A glutamate on a short helix, flanked by small alanines a turn to either side, marked the centre of this site on a peptidyl-prolyl cis-trans isomerase. The binder facing it was a helical minibinder of 76 residues. Every structure and every effect on binding described here was computed, not measured.

Target sequence: MPTMIKKMLAPLLLLVMFGCSSDSSTNDPIDFTEANEQEIQAFIAAQELNAQRSSTGLYYVINDPGFGDRPTSGSNVTVAYRGYFTNGDVFDESGPEGISFNLNQVIPGWTEGITYFGEGGSGMLLVPSRLGYGNTGRGSIPGGAVLVFDVNVLSIN

Starting binder: SNEEREKQLDDLKDRLKGVAKVVLELGLKKNAGSKGKQKKMIAAFERFLKAMKKAKTVKEILKAFKTFMKAMAEIS

Co-folded model of the target and the binder:
């Protein structure tokens, strides 16, 4: 059953989106790019991490590269992880059995970062907010937050 | 909104204070044999906390943080 919502919303949404994007001067969003870089660099220094930085701005530490072929950006993987902020506060944790994910349906920092590990690999992802939940955040994750993940790639499915 | 912006700035301050505290604790541990260096490190952290309390923009927050990190590197 086609609905009037489909026909009426398409052109109105385009107009609203163009109008809204031009009227943001009173509430300029915070640019967290340099703040996130400084936060991550200080965390790396404090924790004495051997981190690498990719061209996207993702930081990652490889403790164990794992075995075999690495997953791709569309792979299904099972990952045991703990997600926390740079102050140590935990916002999410899987447990030792891990949780399965499609890498095309997770934050960009994971979509890229998990591909650096084969099966059995372990390390850390240090994710600037642009590769995480951006300026808006999500739930208990505030906007602009750097995310740290300790990860163990248990399997590539 | 001003409330949303203020919350985002406060959250950033809390995270950077957390990292700075870890940097201080590590610095004090590594310099357990030098009370002079430890006093300088504590003073740098106290100045950092005062600067963070006054800071109202991301630029001011980052300046306070960078100043602290530079001081810690120079002391150690």
């Amino acid at each position: 059953m086609p609905t009037m919502i489909k026909k009426m919303l398409a052109p109105l949404l385009l107009l609203v989106m163009f109008g809204c994007s031009s009227d943001s001067s009173t509430n300029d969003p915070i640019d967290f790019t340099e703040a996130n870089e400084q936060e991550i660099q200080a965390f790396i220094a404090a924790q004495e991490l051997n981190a690498q930085r990719s061209s996207t701005g993702l930081y990652y530490v490889i403790n164990d590269p794992g075995f075999g072929d690495r997953p791709t950006s569309g792979s299904n993987v099972t990952v045991a992880y703990r997600g926390y902020f740079t102050n140590g506060d935990v916002f999410d944790e899987s447990g030792p059995e891990g949780i399965s994910f499609n890498l095309n349906q997770v934050i960009p920092g994971w979509t890229e970062g998990i591909t650096y590990f084969g099966e059995g690999g372990s390390g850390m992802l240090l994710v600037p907010s642009r590769l995480g939940y951006g300026n808006t955040g999500r739930g208990s994750i505030p906007g602009g937050a750097v995310l740290v993940f300790d990860v163990n790639v248990l399997s590539i499915n | 909104s001003n409330e949303e912006r203020e919350k985002q700035l406060d959250d950033l301050k809390d995270r950077l204070k957390g990292v700075a505290k870890v940097v201080l604790e590590l610095g004090l541990k590594k310099n357990a044999g030098s009370k002079g260096k430890q006093k300088k490190m504590i003073a740098a952290f106290e100045r950092f906390l005062k600067a963070m309390k006054k800071a109202k923009t991301v630029k001011e927050i980052l300046k306070a943080f960078k100043t602290f990190m530079k001081a810690m590197a120079e002391i150690s």

That glutamate was the target's Glu39, and at the start it formed a salt bridge with binder Arg15. The binder's first helix ran from target Ile30, in a loop, to Ala46 and Glu48, while its third helix lay against target Glu34, Ala35, Gln38 and Ala42. Each candidate was built on the running best, initially the starting binder, and compared with it.

## Candidate 1: R15Y+V23L

The R15Y+V23L variant was dropped, being predicted to bind the target far worse. Binder Arg15 had paired with target Glu39, rested on Ala145 and hydrogen-bonded to the backbone of Gly144, whereas binder Val23 had only grazed target Ala46. The variant could not be placed reliably. Losing arginine's charge was a plausible cause, but the two swaps were not separated.

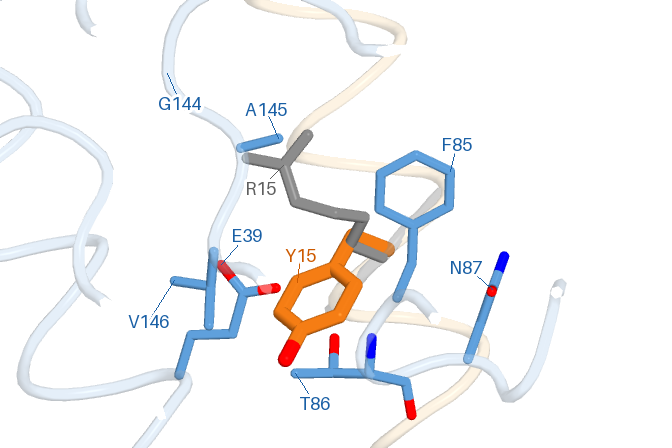
R15Y laid onto the earlier pose near target Glu39, Gly144 and Ala145, with the old side chain gray, the new one orange and target residues blue. These views use one predicted model apiece and draw its polar contacts as dashes; a bond that most other predictions lack is treated as absent in the text.

## Candidate 2: Q8Y

The Q8Y variant's engagement with the target likely faded sharply. Gln8, early in the binder's first helix, had lain against target Ile30 and Phe32 and hydrogen-bonded to the Asn135 backbone. No dependable pose emerged with tyrosine, whose rigid ring may have been too large for a spot that had accommodated a slim, flexible amide.

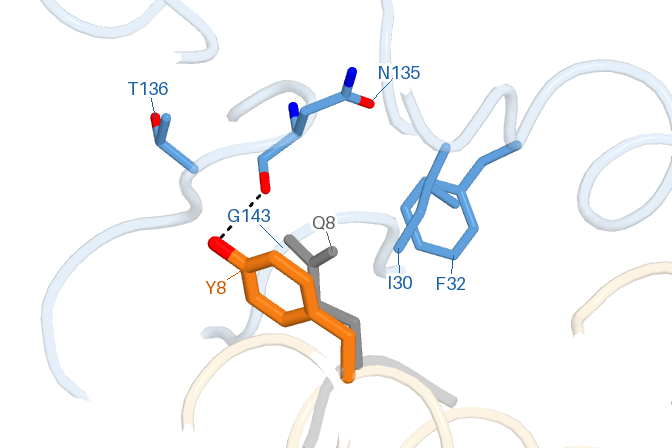
Q8Y among target Ile30, Phe32, Asn135 and Gly143.

## Candidate 3: L62Y

Under L62Y, the predicted affinity moved steeply downward. Leu62, on the binder's third helix, had sat against target Glu34, Ala35 and Gln38. The variant's placement was too uncertain to show new contacts, but closely packed helices leave little spare room, and tyrosine probably held them apart.

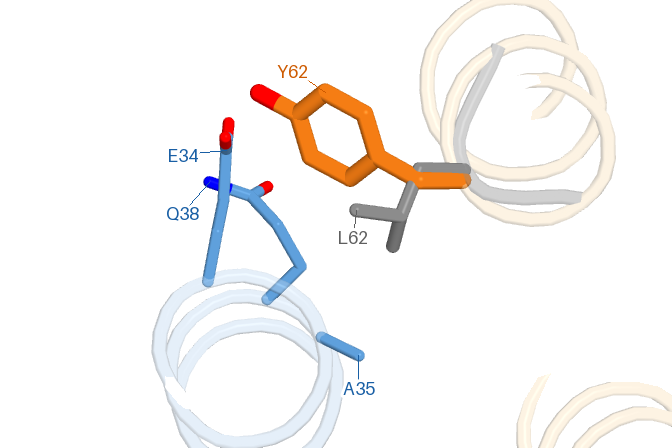
L62Y laid onto the earlier pose beside target Glu34, Ala35 and Gln38.

## Candidate 4: L12Y

The L12Y variant was a keeper, predicted to bind better, and became the running best. In the binder's first helix, Leu12 had reached only target Ala35; tyrosine kept that contact and extended to Phe32. The longer reach onto an aromatic neighbour plausibly helped. Binder Gln8 also gained a hydrogen bond to the target's Gly143 backbone, and binder Leu26 and Val58 picked up target Glu48 and Phe32, respectively, although binder Phe65 left target Gln38.

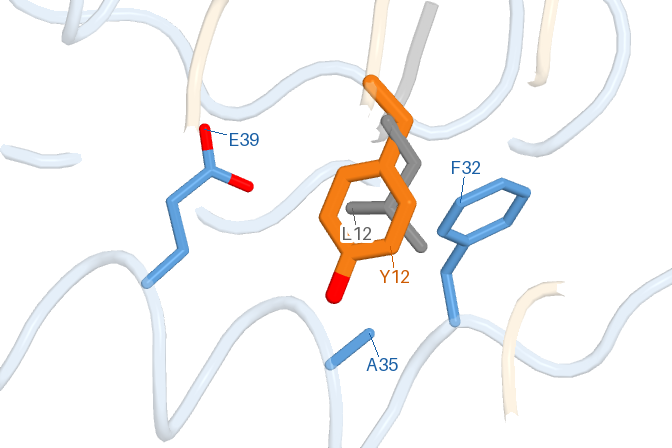
L12Y with target Phe32, Ala35 and Glu39.

## Candidate 5: V58Y

The V58Y variant's modelled engagement fell away markedly. Val58, on the binder's third helix, had touched target Ile30 and Phe32. Tyrosine exchanged Phe32 for Asp31, bonding to its backbone, and the pose shifted. Binder Gln8 lost target Phe32 along with its hydrogen bonds to Asn135 and Gly143. Although contacts formed elsewhere, making room for the ring apparently cost more than it returned.

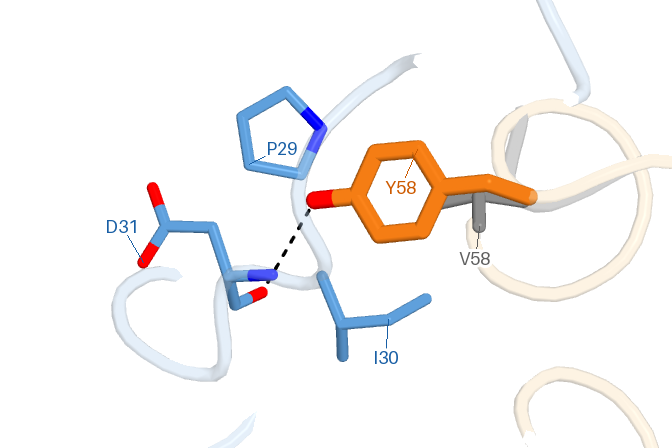
V58Y near target Pro29, Ile30 and Asp31, with the old binder laid onto the new pose.

## Candidate 6: V22M

Under V22M, the computed affinity moved upward, and the swap joined L12Y in the running best. Val22, on the binder's first helix, had rested on target Ala46, while methionine reached Phe43 and Asn87. Its long, flexible, sulfur-bearing chain suits the surface of an aromatic ring, which may have outweighed the contact lost between binder Val23 and target Ala46.

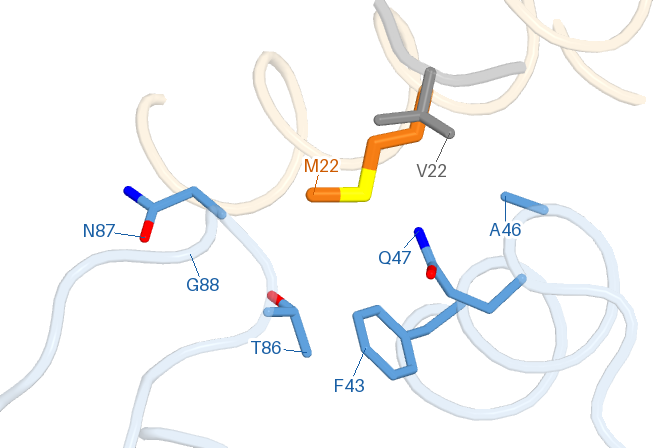
V22M with target Phe43, Ala46, Gln47 and Asn87.

## Candidate 7: L26V

The L26V variant was set aside, with far worse predicted binding. Binder Leu26 had covered target Ala46 and Glu48 at the end of the target helix, but the shorter valine scarcely reached Ala46. Binder Met22 exchanged target Asn87 for Ala46 and Gln47, and binder Arg15 lost its salt bridge to target Glu39. Shortening this edge residue seemed to disturb the centre as well.

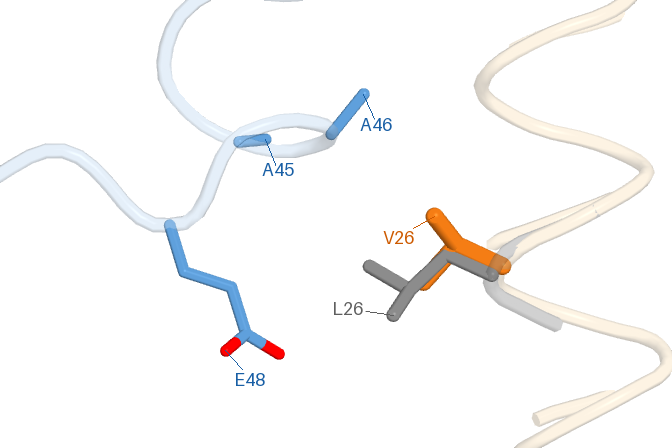
L26V facing target Ala45, Ala46 and Glu48.

## Candidate 8: D11L+F65K

With D11L+F65K, engagement was predicted to weaken. On the binder's first helix, Asp11 had touched target Pro142, and leucine met Phe32 and Gly143 instead. On its third helix, Phe65 had covered target Ala42, and lysine hydrogen-bonded to Gln38 instead. The pose moved, and binder Arg5 and Arg15 came off target Ile30 and Phe85, respectively. Uncovering a nonpolar patch may have hurt, but neither swap was tested alone.

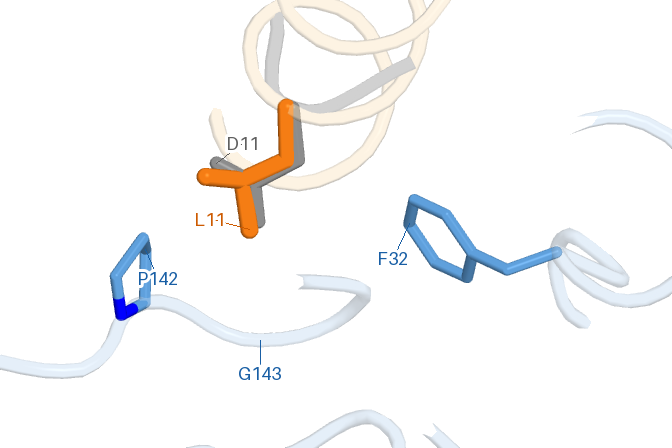
D11L near target Phe32, Pro142 and Gly143, with the old binder laid onto the new pose.

## Candidate 9: L9K+L26K

Under L9K+L26K, the expected affinity moved downward. Binder Leu9 had lain on target Ile30, and lysine there found no lasting partner. Binder Lys26 formed a salt bridge with target Glu48 but gave up leucine's contact with Ala46. The added charge pair apparently did not repay the lost nonpolar packing, though each swap's share remained unknown.

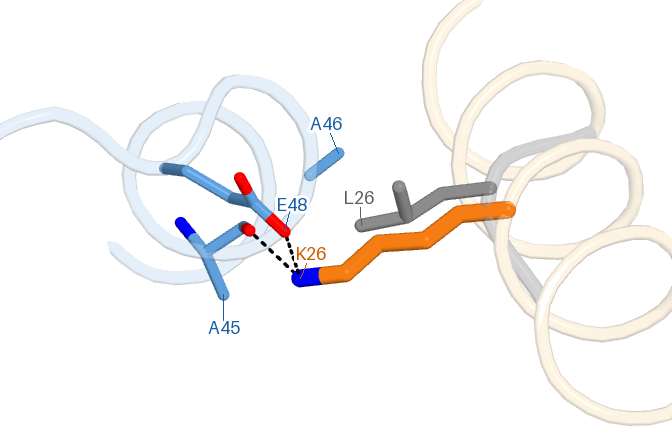
L26K beside target Ala45, Ala46 and Glu48.

## Candidate 10: M22F

The M22F variant brought no real gain or loss in predicted binding, so the running best kept Met22. Phenylalanine met the same target residues, Phe43 and Asn87. This suggested that the position called for a nonpolar side chain with enough reach, and that a ring offered nothing extra.

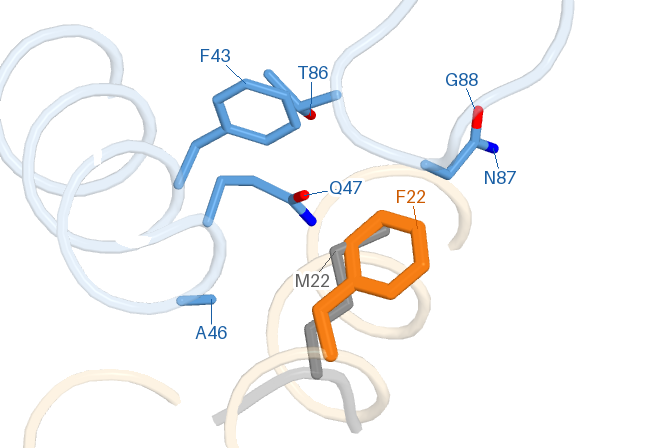
M22F with target Phe43, Ala46, Gln47 and Asn87.

## Candidate 11: D14Q+V19W

The D14Q+V19W variant's engagement faded severely in the prediction. Binder Asp14 had merely brushed target Asn87, whereas binder Val19 had fitted against target Ala42 and Thr86 in the middle of the interface. No trustworthy arrangement was found for the variant. Crowding by tryptophan seemed the likelier cause, though the paired swaps could not establish it.

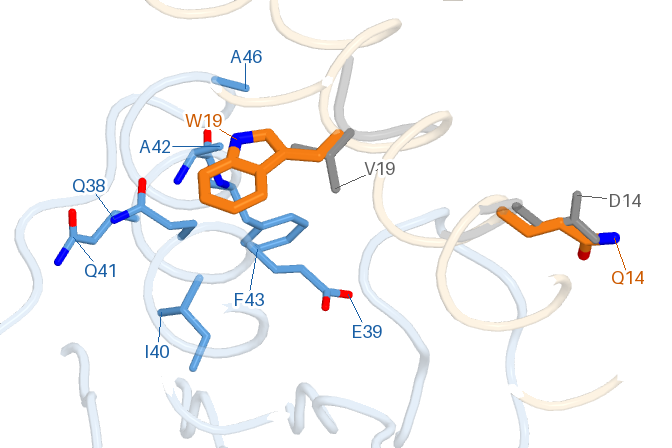
D14Q+V19W laid onto the earlier pose, with target Gln38, Glu39, Ala42, Phe43 and Ala46.

## Candidate 12: Q8E

Under Q8E, the modelled affinity declined. Binder Gln8 had hydrogen-bonded to the target's Asn135 backbone and leaned on Gly143; glutamate only skimmed those residues and Ile30. The two side chains are nearly the same shape, but charged glutamate cannot donate a hydrogen bond to a backbone carbonyl, which probably accounted for the difference.

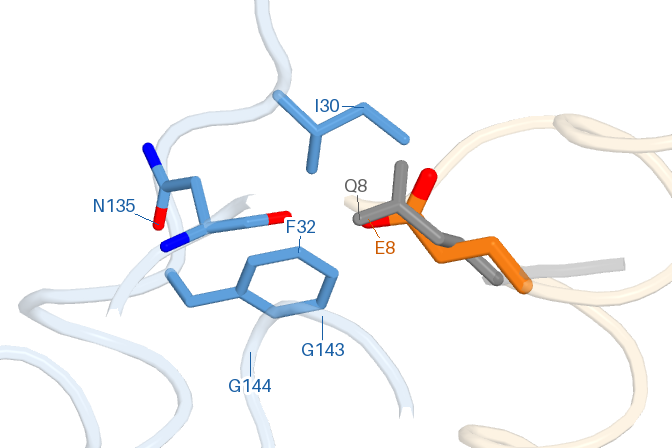
Q8E among target Ile30, Phe32, Asn135 and Gly143.

## Candidate 13: R15Q

The R15Q variant was dropped for weaker predicted binding. Glutamine kept binder Arg15's contact with target Phe85 but lost the Glu39 salt bridge, the Gly144 backbone bond and the packing against Ala145. A new hydrogen bond from binder Tyr12 to the target's Ala35 backbone did not make up for it. This part of the target appeared to prefer a long, positively charged partner.

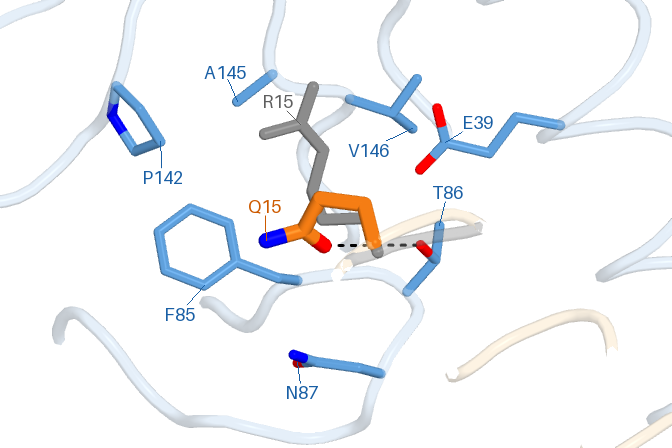
R15Q with target Glu39, Phe85 and Ala145.

## Candidate 14: Q8S

The Q8S variant's engagement was computed to weaken. Serine hydrogen-bonded to the backbone of target Gly143, but binder Gln8's bond to target Asn135 was gone. Taken with the tyrosine and glutamate results, this suggested that the position needed a slender donor with glutamine's length.

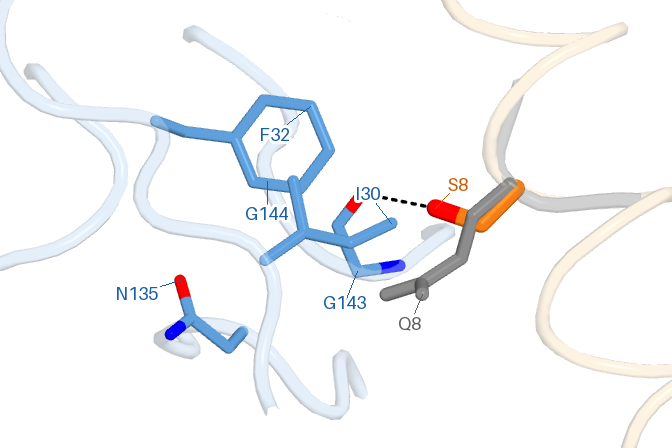
Q8S near target Asn135, Gly143 and Gly144.

## Candidate 15: S76N

Under S76N, the predicted affinity hardly moved, and the swap was not kept. Neither serine nor asparagine at the binder's C-terminus made lasting contact with the target, consistent with a position outside the interface.

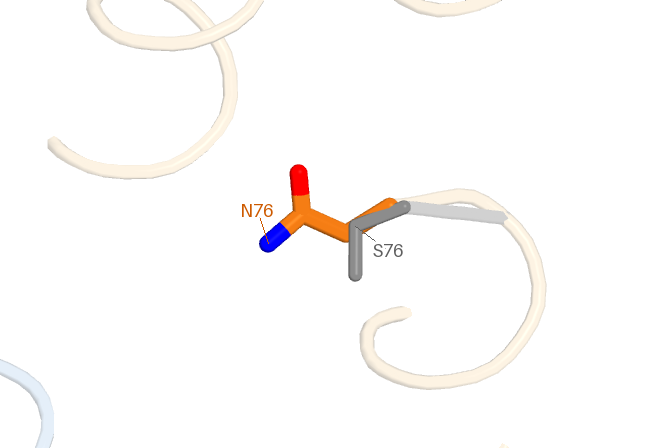
S76N, with no target residue near enough to be drawn.

## Candidate 16: D14A

The D14A variant was neither a gain nor a loss in modelled binding, and the running best kept Asp14. Alanine, like aspartate, only grazed target Asn87, so the binder's carboxylate there seemed to contribute little.

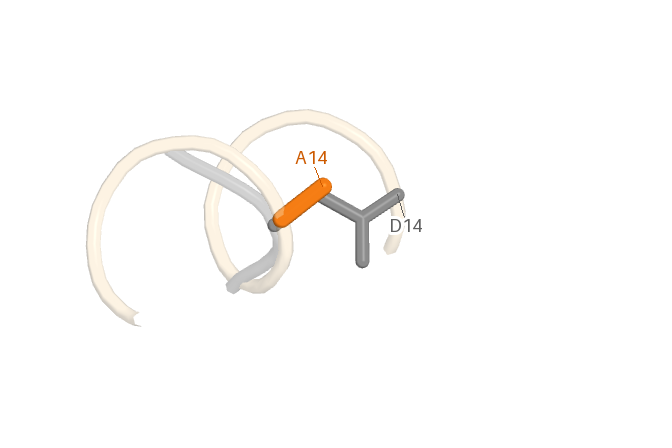
D14A, with no target residue within drawing range.

## Candidate 17: L16K

The L16K variant's predicted engagement faded drastically. Binder Leu16 had pressed against target Glu39, and with lysine the complex had no reliable geometry. A nearby acid does not guarantee a salt bridge: leucine may have been covering glutamate's nonpolar stem, in a spot where a charge would be costly to bury.

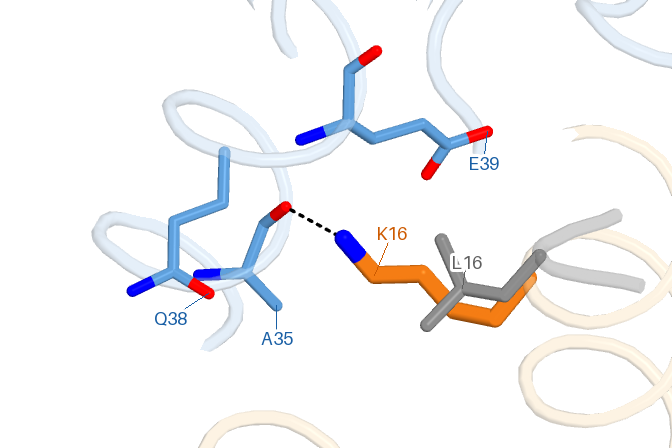
L16K opposite target Ala35, Gln38 and Glu39.

## Candidate 18: Y12R+V58L

Under Y12R+V58L, the computed affinity moved upward, and both swaps entered the running best. Binder Tyr12 had lain on target Phe32 and Ala35. Arginine kept Phe32, formed a salt bridge with Glu39 and hydrogen-bonded to the Gly144 backbone. Binder Arg15 gave up its own bridge to target Glu39 and packed against it instead, as did binder Val19. Binder Leu58 only skimmed target Ile30, Asp31 and Ala35, where valine had sat on Ile30 and Phe32. The contacts hinted at a benefit from the new arginine, but neither swap was isolated.

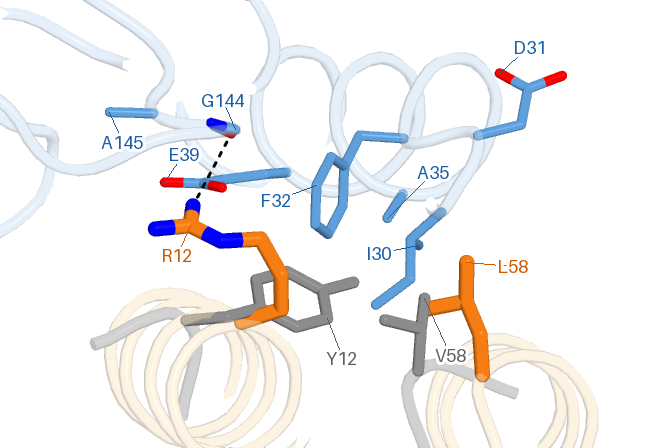
Y12R+V58L with target Ile30, Phe32, Ala35, Glu39 and Gly144.

## Candidate 19: F65L+K66M

The F65L+K66M variant was discarded, being expected to bind far worse. Both positions on the binder's third helix still touched target Gln38, but leucine lost phenylalanine's reach to target Ala42, and methionine lost lysine's packing and salt bridge with target Glu34. Binder Arg15 also came off target Glu39. Either swap, or both, could have driven the decline.

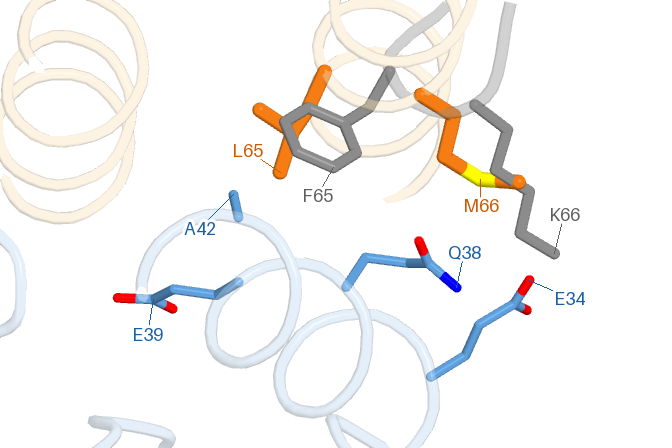
F65L+K66M against target Glu34, Gln38, Glu39 and Ala42.

## The overall best

Candidate 18 ranked highest in the series, with far better predicted binding than the start and a confidently modelled interface. It differed from the starting binder by L12R+V22M+V58L.

Final binder: SNEEREKQLDDRKDRLKGVAKMVLELGLKKNAGSKGKQKKMIAAFERFLKAMKKAKTLKEILKAFKTFMKAMAEIS

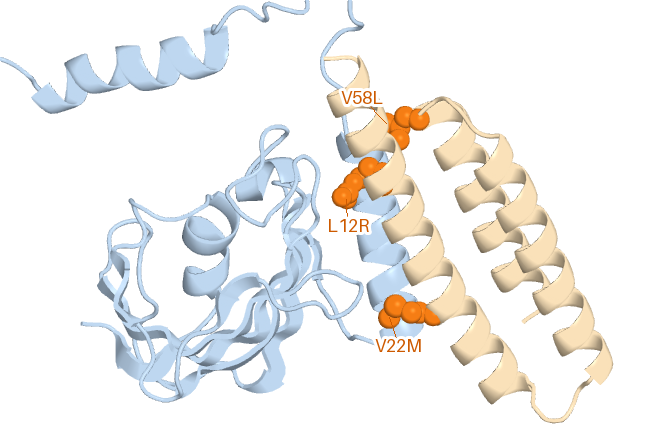
The whole final complex, with the target pale blue, the binder pale orange and the side chains that differ from the start as orange spheres.

## What this target wanted

At the centre, the predictions favored an arginine that could reach both target Glu39 and the Gly144 backbone. Binder Arg15 first filled that role, and Arg12 held it in the best design, with Arg15 packed alongside. At binder position 8, glutamine bonded to the target's Asn135 backbone outranked bulkier, shorter and acidic alternatives.

Around that polar core, the predictions favored nonpolar side chains matched to the available room: leucine at binder position 16, methionine or phenylalanine at 22 to reach target Phe43, and leucine at 26 to cover target Ala46. They also supported keeping binder Leu9, Val19, Phe65 and Lys66, though only through paired swaps. Binder positions 14 and 76 were indifferent to the single swaps tried.

The changes to avoid, by these predictions, were tyrosine at binder positions 8, 58 and 62, a shorter side chain at 26, and lysine in place of interface leucines, even beside a target glutamate. Added size appeared to pay only where it reached new target surface without crowding the helices or displacing the pose.